# A nanobody against an EthD domain-containing protein, change by change

The target is an EthD domain-containing protein from *Rhodococcus jostii*; the sequence shown may be one domain of it. The binder is a nanobody, and residues in both chains are numbered sequentially from the first one shown.

Target sequence: MYTLMVLYGQPTNPHAFRTYYQDTHLPLARKLPGVRAIRYTVDVAAAEGAAPYGAIFEADFDSAEAMSAALTSPEGAAAQADVPNFATGEVWILHFEPTAT

Starting nanobody sequence: DVQLVESGGGLVQAGGSLRVSCAASGRTFSINGMGWFRQAPGKEREFVAAINLLVDKTYYADSVKGRFTISRDSAKNTVYLQMNSLKPEDTAVYYCAAGHALREDEVGLEDAYDYWGQGTQVTVSS

Predicted complex (target, then binder):
């Protein structure tokens, strides 16, 4: 299993961000080919103070190759190109092979 | 809101090597593909190489395969084009390009890229 994770910095307008993300961006992200599972939240807490991120997205794939095929596909390109339409903070795109316990 | 600046161009003898660089600044979080195009005098701009920054997948025009290598420094939002075994036919202005995404089937198309640099001259003498 291989996981794609996106961390969205706190937006300047949290209401507009959440509305667009849930209504417009997530439908695009759900079209990624080869996705086995999606998890997201628009409510992130920190142990102390304000959370540095306003949203987190995760998608699981069978392999790094499956993730690469998704991110280089037309559907992946559409999702990537949409990020500037709602993200006003920094965006971190991470990927990793989870270690199961 | 993204600026691209090329550097490292110059004059080199045939058979020599040169490395050009492209630094991205501004809202670079939205840039997931970068590439190089070149334009010789009197010719159309043509694809040279590209890298998908999310997965580190690289692509090359047939005319440069085995001689040119694209790479990146993720800490500095910088891509490099290492050009070896240079030929007079490689003489051109080399342009850096960047896009919000890099589709496998569009890497060689100018329209796949949203931002362009001013170019750097590479001249290969015989």

Every structure and every outcome below is computed, with binding estimated from scores on predicted interfaces; nothing has been measured, and whether any of these designs really binds is unknown.

## 1. N52D

The starting nanobody is the first incumbent. Its Asn52, in CDR2, makes only slight contact with Leu71 and Thr72 of the target. The change to aspartate keeps the size similar but adds a negative charge.

The calculation strongly disfavors this design, so the incumbent stays. Asp52 does form a hydrogen bond to the target's Ser68, but the neighboring Leu54 of the binder loses its packing on the target's Gln80. One likely reason is that a charge held near the greasy Leu71 costs more than the new bond returns.

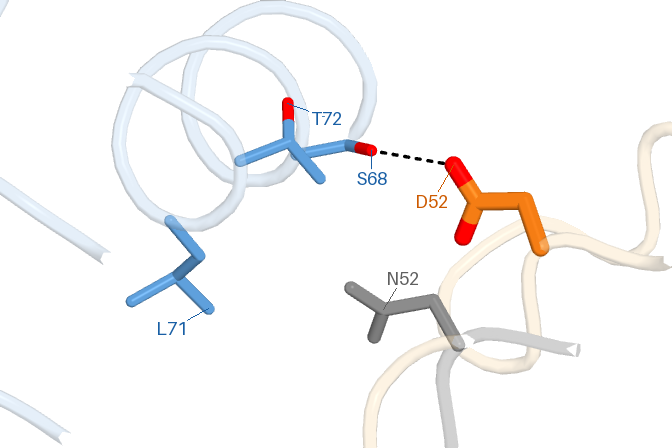
The N52D change, with the old side chain in gray, the new one in orange, and the target's Ser68, Leu71 and Thr72 in blue. Each close-up shows one of several predicted models, with close polar atoms joined by dashes; the discussion ignores those that don't recur across predictions.

## 2. G99A, A101G, E104D

Three changes fall in CDR3. Gly99 has no steady contact with the target. Ala101 packs on Ala77 and Gln80 of a target helix. Glu104 pairs with the target's Thr72, backbone to backbone.

Computed binding goes up, and this design becomes the incumbent. Ala99 still has no steady contact, and Gly101 now only skims Ala77 and Gln80. Asp104 keeps the backbone pairing and adds both a hydrogen bond to Thr72 and packing against it. The shorter acid may simply suit Thr72 better, but the three changes arrive together and the gain cannot be assigned to one of them.

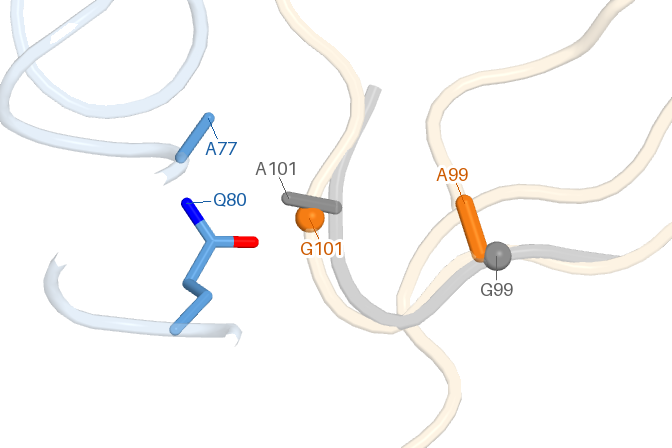
The A101G and G99A changes beside the target's Ala77 and Gln80.

## 3. F29L, L54P, D104K

This design touches three loops. In CDR1, Phe29 packs on the target's Val91. In CDR2, Leu54 packs on Leu71 and Ile93, and its backbone hydrogen-bonds to His95. In CDR3, Asp104 holds Thr72 as described above. The replacements are a smaller greasy residue, a rigid proline and a lysine of opposite charge.

In silico, the design falls far short of the incumbent, which is kept. The model finds no placement it trusts, so there are no new contacts to read. Proline's stiffness and the reversed charge at 104 are both plausible causes, and nothing here separates them.

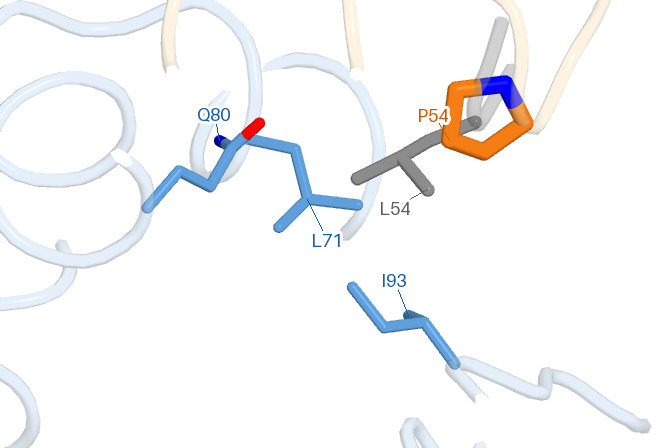
The L54P change laid onto the earlier design's pose, near the target's Leu71, Gln80 and Ile93.

## 4. F29Q

Phe29 is now changed alone, from a large aromatic ring to a polar, uncharged glutamine. In the incumbent, the ring packs on Val91, in a strand of the target.

Computed binding hardly moves, and the incumbent remains. Gln29 makes only light contact with Val91 and Trp92. Since the ring's packing can be given up at so little predicted cost, it probably contributes little in this setting.

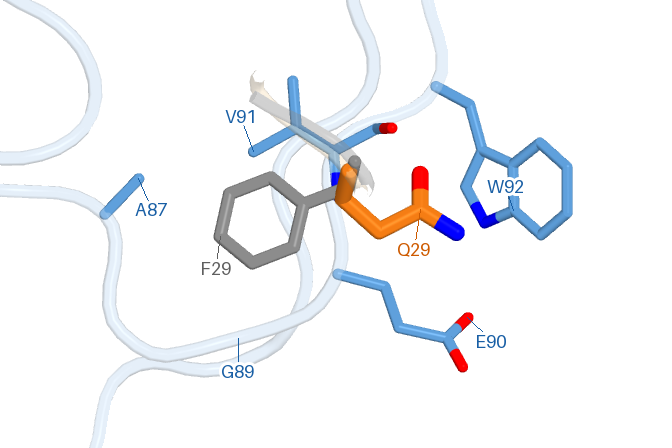
The F29Q change near the target's Ala87, Gly89, Glu90, Val91 and Trp92.

## 5. F29V, S30T, G101F

Two changes sit side by side in CDR1: Phe29, on Val91, becomes valine, and Ser30, which packs on the target's Pro84, becomes threonine. In CDR3, Gly101, lightly touching Ala77 and Gln80, becomes the far larger phenylalanine.

The design underperforms badly in silico, and the incumbent holds. Phe101 packs on Ala77, Gln80 and Ala81, and the binder's Asn52 gains packing on Thr72. The losses are wider: Val29 and Thr30 have no steady contact, Arg27 drops its hydrogen bond to the backbone of Ala87, Leu54 leaves Leu71, and His100 leaves Ala81. Bulk at 101 may push neighboring contacts out of place, though the other two changes could share the blame.

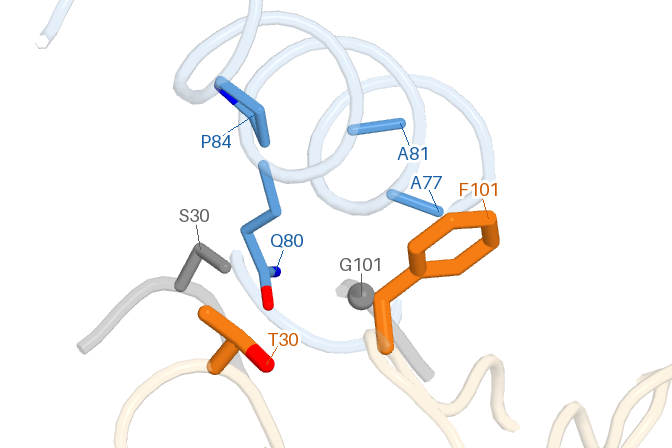
The G101F and S30T changes near the target's Ala77, Gln80, Ala81 and Pro84.

## 6. S30I, H100S

Ser30 in CDR1 packs on the target's Pro84, and His100 in CDR3 packs on Ala81 and Pro84. The first becomes a larger, greasy isoleucine; the second shrinks to serine.

The calculation rates this design about level with the incumbent, which is carried forward. Ile30 still packs on Pro84, while Ser100 keeps Ala81 but lets go of Pro84. A gain at one position may be hiding a loss at the other, but this design alone cannot show it.

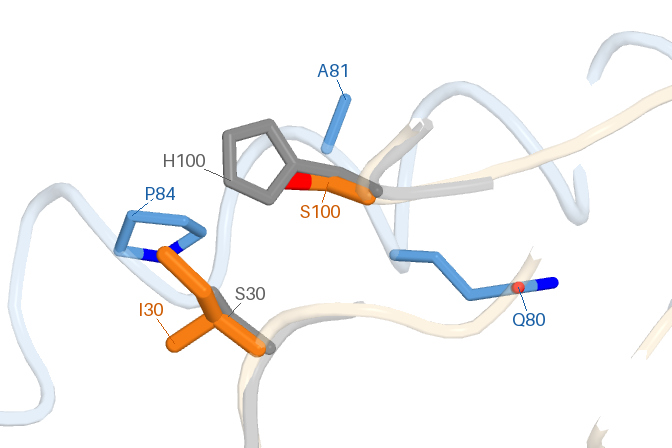
The H100S and S30I changes near the target's Gln80, Ala81 and Pro84.

## 7. S30I

Here the isoleucine at position 30 is tried with His100 left in place. The old serine, as before, packs on Pro84.

This design is favored by the calculation and takes over as the incumbent. Ile30 touches the same residue, Pro84, but offers it more greasy surface, which probably explains the gain. Set beside the previous design, the result also suggests that His100 is worth keeping, because swapping it for serine cancels the predicted benefit.

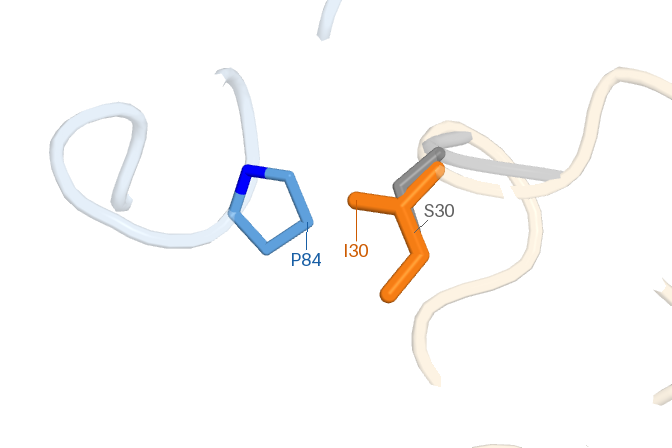
The S30I change against the target's Pro84.

## 8. I30T, I31T, H100Y

The new Ile30, on Pro84, becomes threonine. Its neighbor Ile31, which has no steady contact with the target, does too. His100, on Ala81 and Pro84, becomes tyrosine.

Predicted binding stays about the same, so the incumbent is unchanged. Thr30 still packs on Pro84, Thr31 still touches nothing steadily, and Tyr100 covers the same two residues as the histidine. The contacts do not show whether the changes are each neutral or offset one another.

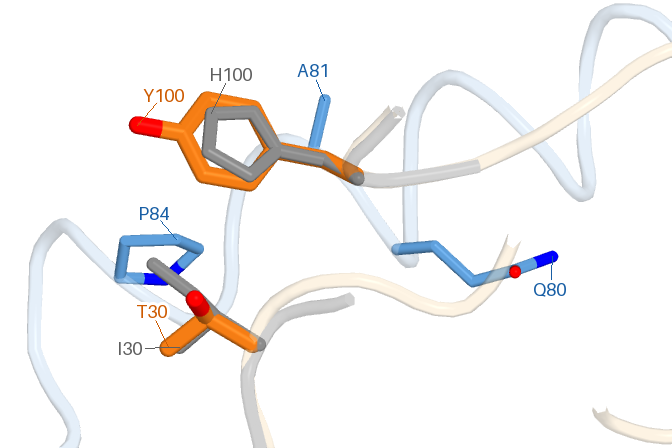
The H100Y and I30T changes near the target's Gln80, Ala81 and Pro84.

## 9. V55A

Val55, in CDR2, packs on Ser68 in a target helix. Alanine keeps the greasy character but removes much of the side chain.

Computed binding goes down sharply, and the incumbent stays. Ala55 still reaches Ser68 and Asn52 picks up packing on Thr72, yet the backbone hydrogen bond from Leu54 to His95 is lost. The smaller side chain probably fills the space less well and leaves its neighbor less firmly held.

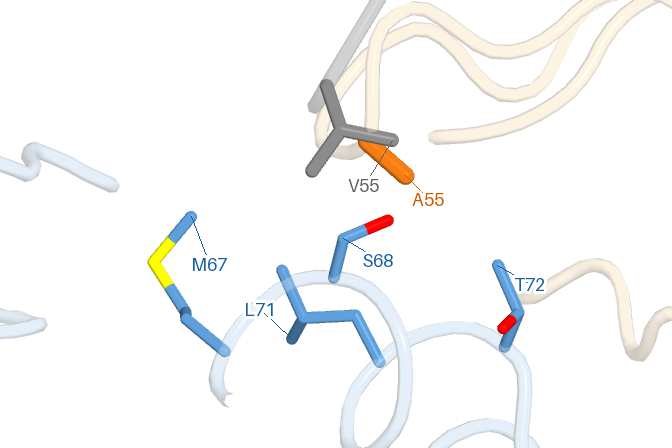
The V55A change near the target's Met67, Ser68, Leu71 and Thr72.

## 10. F29Q, E106K

Glutamine returns at position 29, now alongside Ile30. In this incumbent, Phe29 packs on Gly89, Glu90 and Val91. The second change, in CDR3, turns Glu106, which has no steady target contact, into lysine.

The design outperforms the incumbent in silico and replaces it. Gln29 packs on Glu90 and Val91, and its side chain hydrogen-bonds to the backbone of Val91; Arg27 adds a hydrogen bond to the backbone of Gly89. Lys106 still touches nothing steadily, though its swapped charge could act at a distance. Either change, or the pair, may be behind the gain.

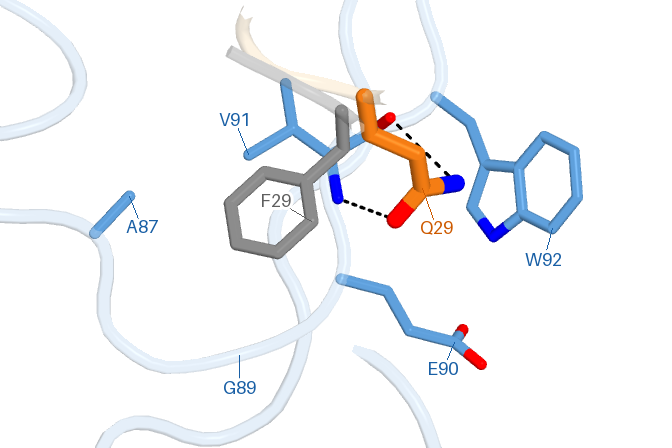
The F29Q change near the target's Ala87, Gly89, Glu90, Val91 and Trp92.

## 11. L54W

Leu54 in CDR2 packs on Leu71 and Ile93, and its backbone bonds to His95. Tryptophan is also largely greasy, but much bulkier.

The calculation strongly disfavors the change, and the incumbent is retained. On paper the contacts look richer: Trp54 packs on Leu71, Gln80 and Ile93 and keeps the backbone bond, while Asn32 gains Gln80 and Val55 gains Leu71. The contacts therefore do not explain the drop; too much bulk for the space is a reasonable guess.

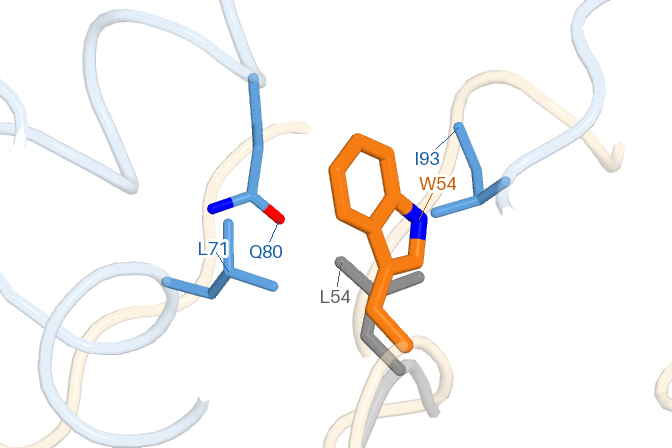
The L54W change near the target's Leu71, Gln80 and Ile93.

## 12. H100M, L102R

Both changes are in CDR3. His100 packs on Ala81 and Pro84, and becomes a flexible methionine. Leu102 lightly touches Leu71, Thr72 and Gln80, and becomes a long, positively charged arginine.

Predicted binding drops a long way, leaving the incumbent in place. The model offers no reliable pose, so the new contacts are unknown. A charge brought close to Leu71 may be unwelcome, but the methionine is not ruled out as a cause.

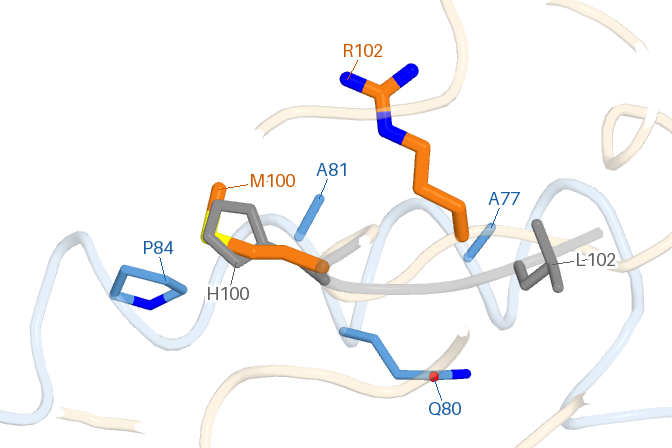
The L102R and H100M changes laid onto the earlier design's pose, near the target's Ala77, Gln80, Ala81 and Pro84.

## 13. N32D, L54Y, R103F

One change falls in each loop. Asn32 hydrogen-bonds to Gln80 and becomes a charged aspartate. Leu54, on Leu71 and Ile93, becomes tyrosine. Arg103 packs on Pro74 and Ala77 and becomes phenylalanine, losing its charge.

The design does far worse than the incumbent by calculation, and is not carried forward. Once more the predicted placement is too uncertain to interpret. Altered charge at two positions and added bulk at a third could each contribute.

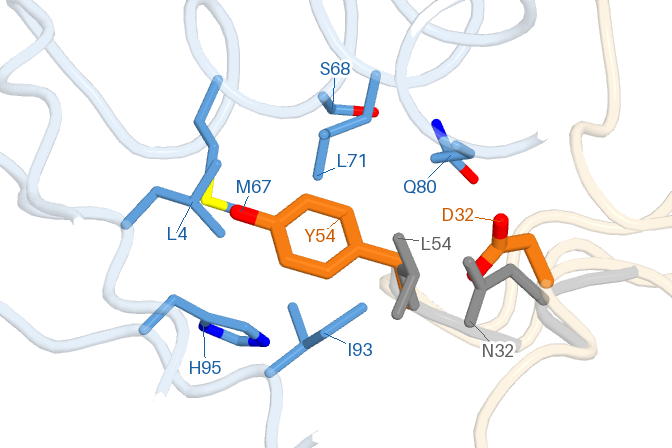
The L54Y and N32D changes laid onto the earlier design's pose, near target residues including Ser68, Leu71, Gln80, Ile93 and His95.

## 14. R27L, D104T

Arg27 in CDR1 hydrogen-bonds through its side chain to the backbone of Ala87 and Gly89, in a target loop. Asp104 in CDR3 bonds to and packs on Thr72. Leucine and threonine replace them, removing both charges.

Computed binding falls steeply, and the incumbent survives. No trustworthy pose emerges. A leucine side chain cannot form hydrogen bonds, so Arg27's are necessarily given up, which is a likely part of the loss; the share due to threonine is unknown.

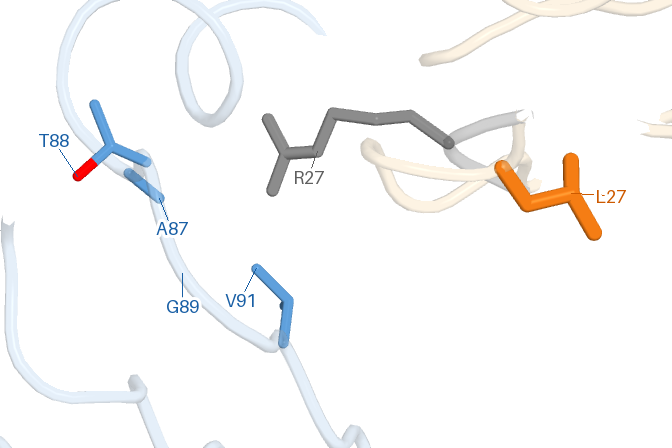
The R27L change laid onto the earlier design's pose, near the target's Ala87, Thr88, Gly89 and Val91.

## 15. L54N, G101P

Leu54, packed on Leu71 and Ile93, becomes the polar asparagine. Gly101, lightly touching Ala77 and Gln80, goes from the most flexible residue to the most rigid, proline.

The calculation turns strongly against this design, so the incumbent continues. The model cannot place it with confidence. A polar group facing two greasy target residues is a poor match, and a stiffened CDR3 may also hurt; the two effects cannot be told apart.

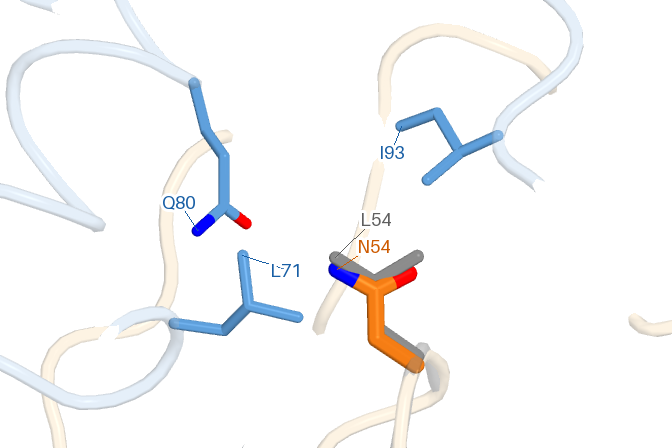
The L54N change laid onto the earlier design's pose, near the target's Leu71, Gln80 and Ile93.

## 16. R27Q, N52F, Y59R

Arg27, bonded to the backbone of Ala87 and Gly89, becomes glutamine, which is shorter and uncharged. In CDR2, Asn52, grazing Leu71 and Thr72, becomes phenylalanine, and Tyr59, grazing Thr72, becomes arginine.

In silico the design is much weaker than the incumbent, which stays. Gln27 and Arg59 have no steady contact. Phe52 packs on Thr72 and Asn32 gains Gln80, but Asp104 loses a hydrogen bond to Thr72, keeping only the backbone pairing. Glutamine is probably too short to replace the arginine, though the CDR2 changes may also do harm.

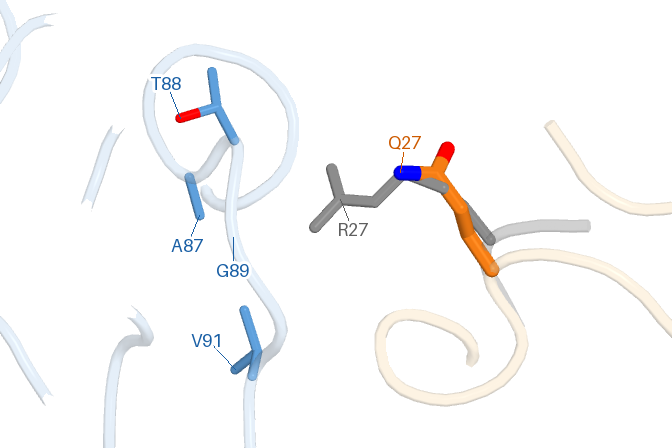
The R27Q change near the target's Ala87, Thr88, Gly89 and Val91.

## 17. G101S

Gly101 skims Ala77 and Gln80 in the target helix. Serine adds a small polar side chain, and nothing else changes.

Computed binding goes down, plainly though not drastically, and the incumbent is kept. Ser101 gains a hydrogen bond to the backbone of Ala77 and packs on Ala77 and Gln80, and Leu54 also packs on Gln80. More contacts accompany a worse result, so they do not explain it; glycine's flexibility may matter more here than an extra bond.

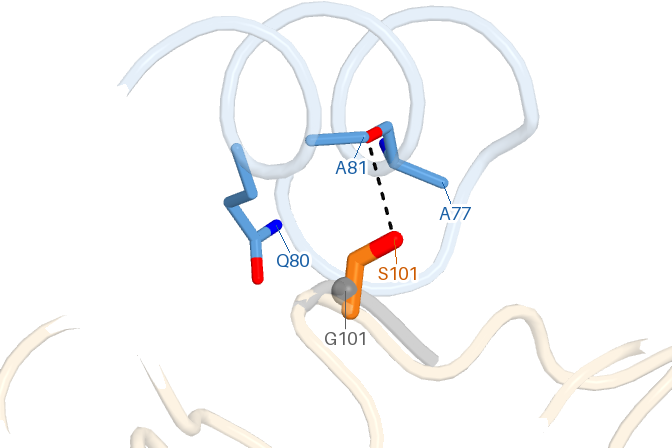
The G101S change near the target's Ala77, Gln80 and Ala81.

## 18. L54Y

Tyrosine at position 54 is now tried alone, in place of the leucine that packs on Leu71 and Ile93.

This design is disfavored, again by a clear but not extreme margin, and the incumbent stands. Tyr54 packs on Gln80 and Ile93 and keeps the backbone bond to His95, while Asn32 gains Gln80. Contact with Leu71 is gone, and a larger, partly polar ring is probably a poorer partner for this greasy patch.

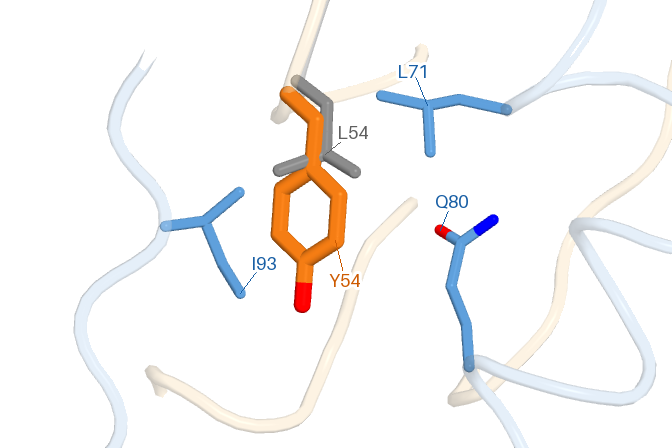
The L54Y change near the target's Leu71, Gln80 and Ile93.

## The best design

The overall best is the design from section 10, which carries F29Q, S30I, G99A, A101G, E104D and E106K. The calculation favors it strongly over the starting nanobody.

Final nanobody sequence: DVQLVESGGGLVQAGGSLRVSCAASGRTQIINGMGWFRQAPGKEREFVAAINLLVDKTYYADSVKGRFTISRDSAKNTVYLQMNSLKPEDTAVYYCAAAHGLRDDKVGLEDAYDYWGQGTQVTVSS

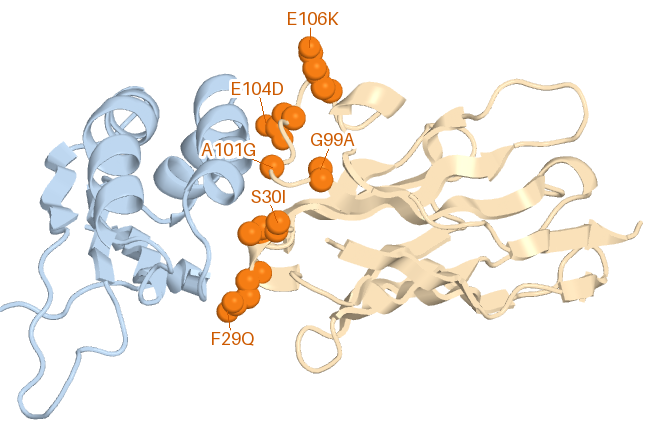
The whole final complex, with the target in pale blue, the binder in pale orange, and the side chains that differ from the start as orange spheres.

## What this target wants from a binder

The predictions favor a binder whose CDR2 sets a compact, greasy side chain against Leu71 and Ile93. Leucine at 54 does this best among those tried: tryptophan and tyrosine each do worse alone, and the designs with asparagine or proline there also fail, though in company. Valine at 55 should keep its size against Ser68. Position 52 is no place for a negative charge.

In CDR1, isoleucine at 30 suits Pro84. Arginine at 27 appears valuable for its hydrogen bonds to the loop at Ala87 and Gly89, although both of its replacements are tested only alongside other changes. Glutamine at 29 is acceptable on its own and part of a better design with lysine at 106; the lysine's own effect is untested. Asn32, bonded to Gln80, is best left alone until a single change tests it.

In CDR3, glycine at 101 is favored over serine, and the bulky or rigid alternatives belong to failed designs. Aspartate at 104 fits Thr72 well, but its advantage over glutamate is never isolated. Histidine at 100 is preferred to serine beside Ala81 and Pro84, while tyrosine may be tolerated. Arg103, packed on Pro74 and Ala77, has no clean test.

The broader lesson is to avoid extra bulk at 54 and 101, and not to judge a change by its contacts alone: several designs here gain contacts and still lose predicted binding.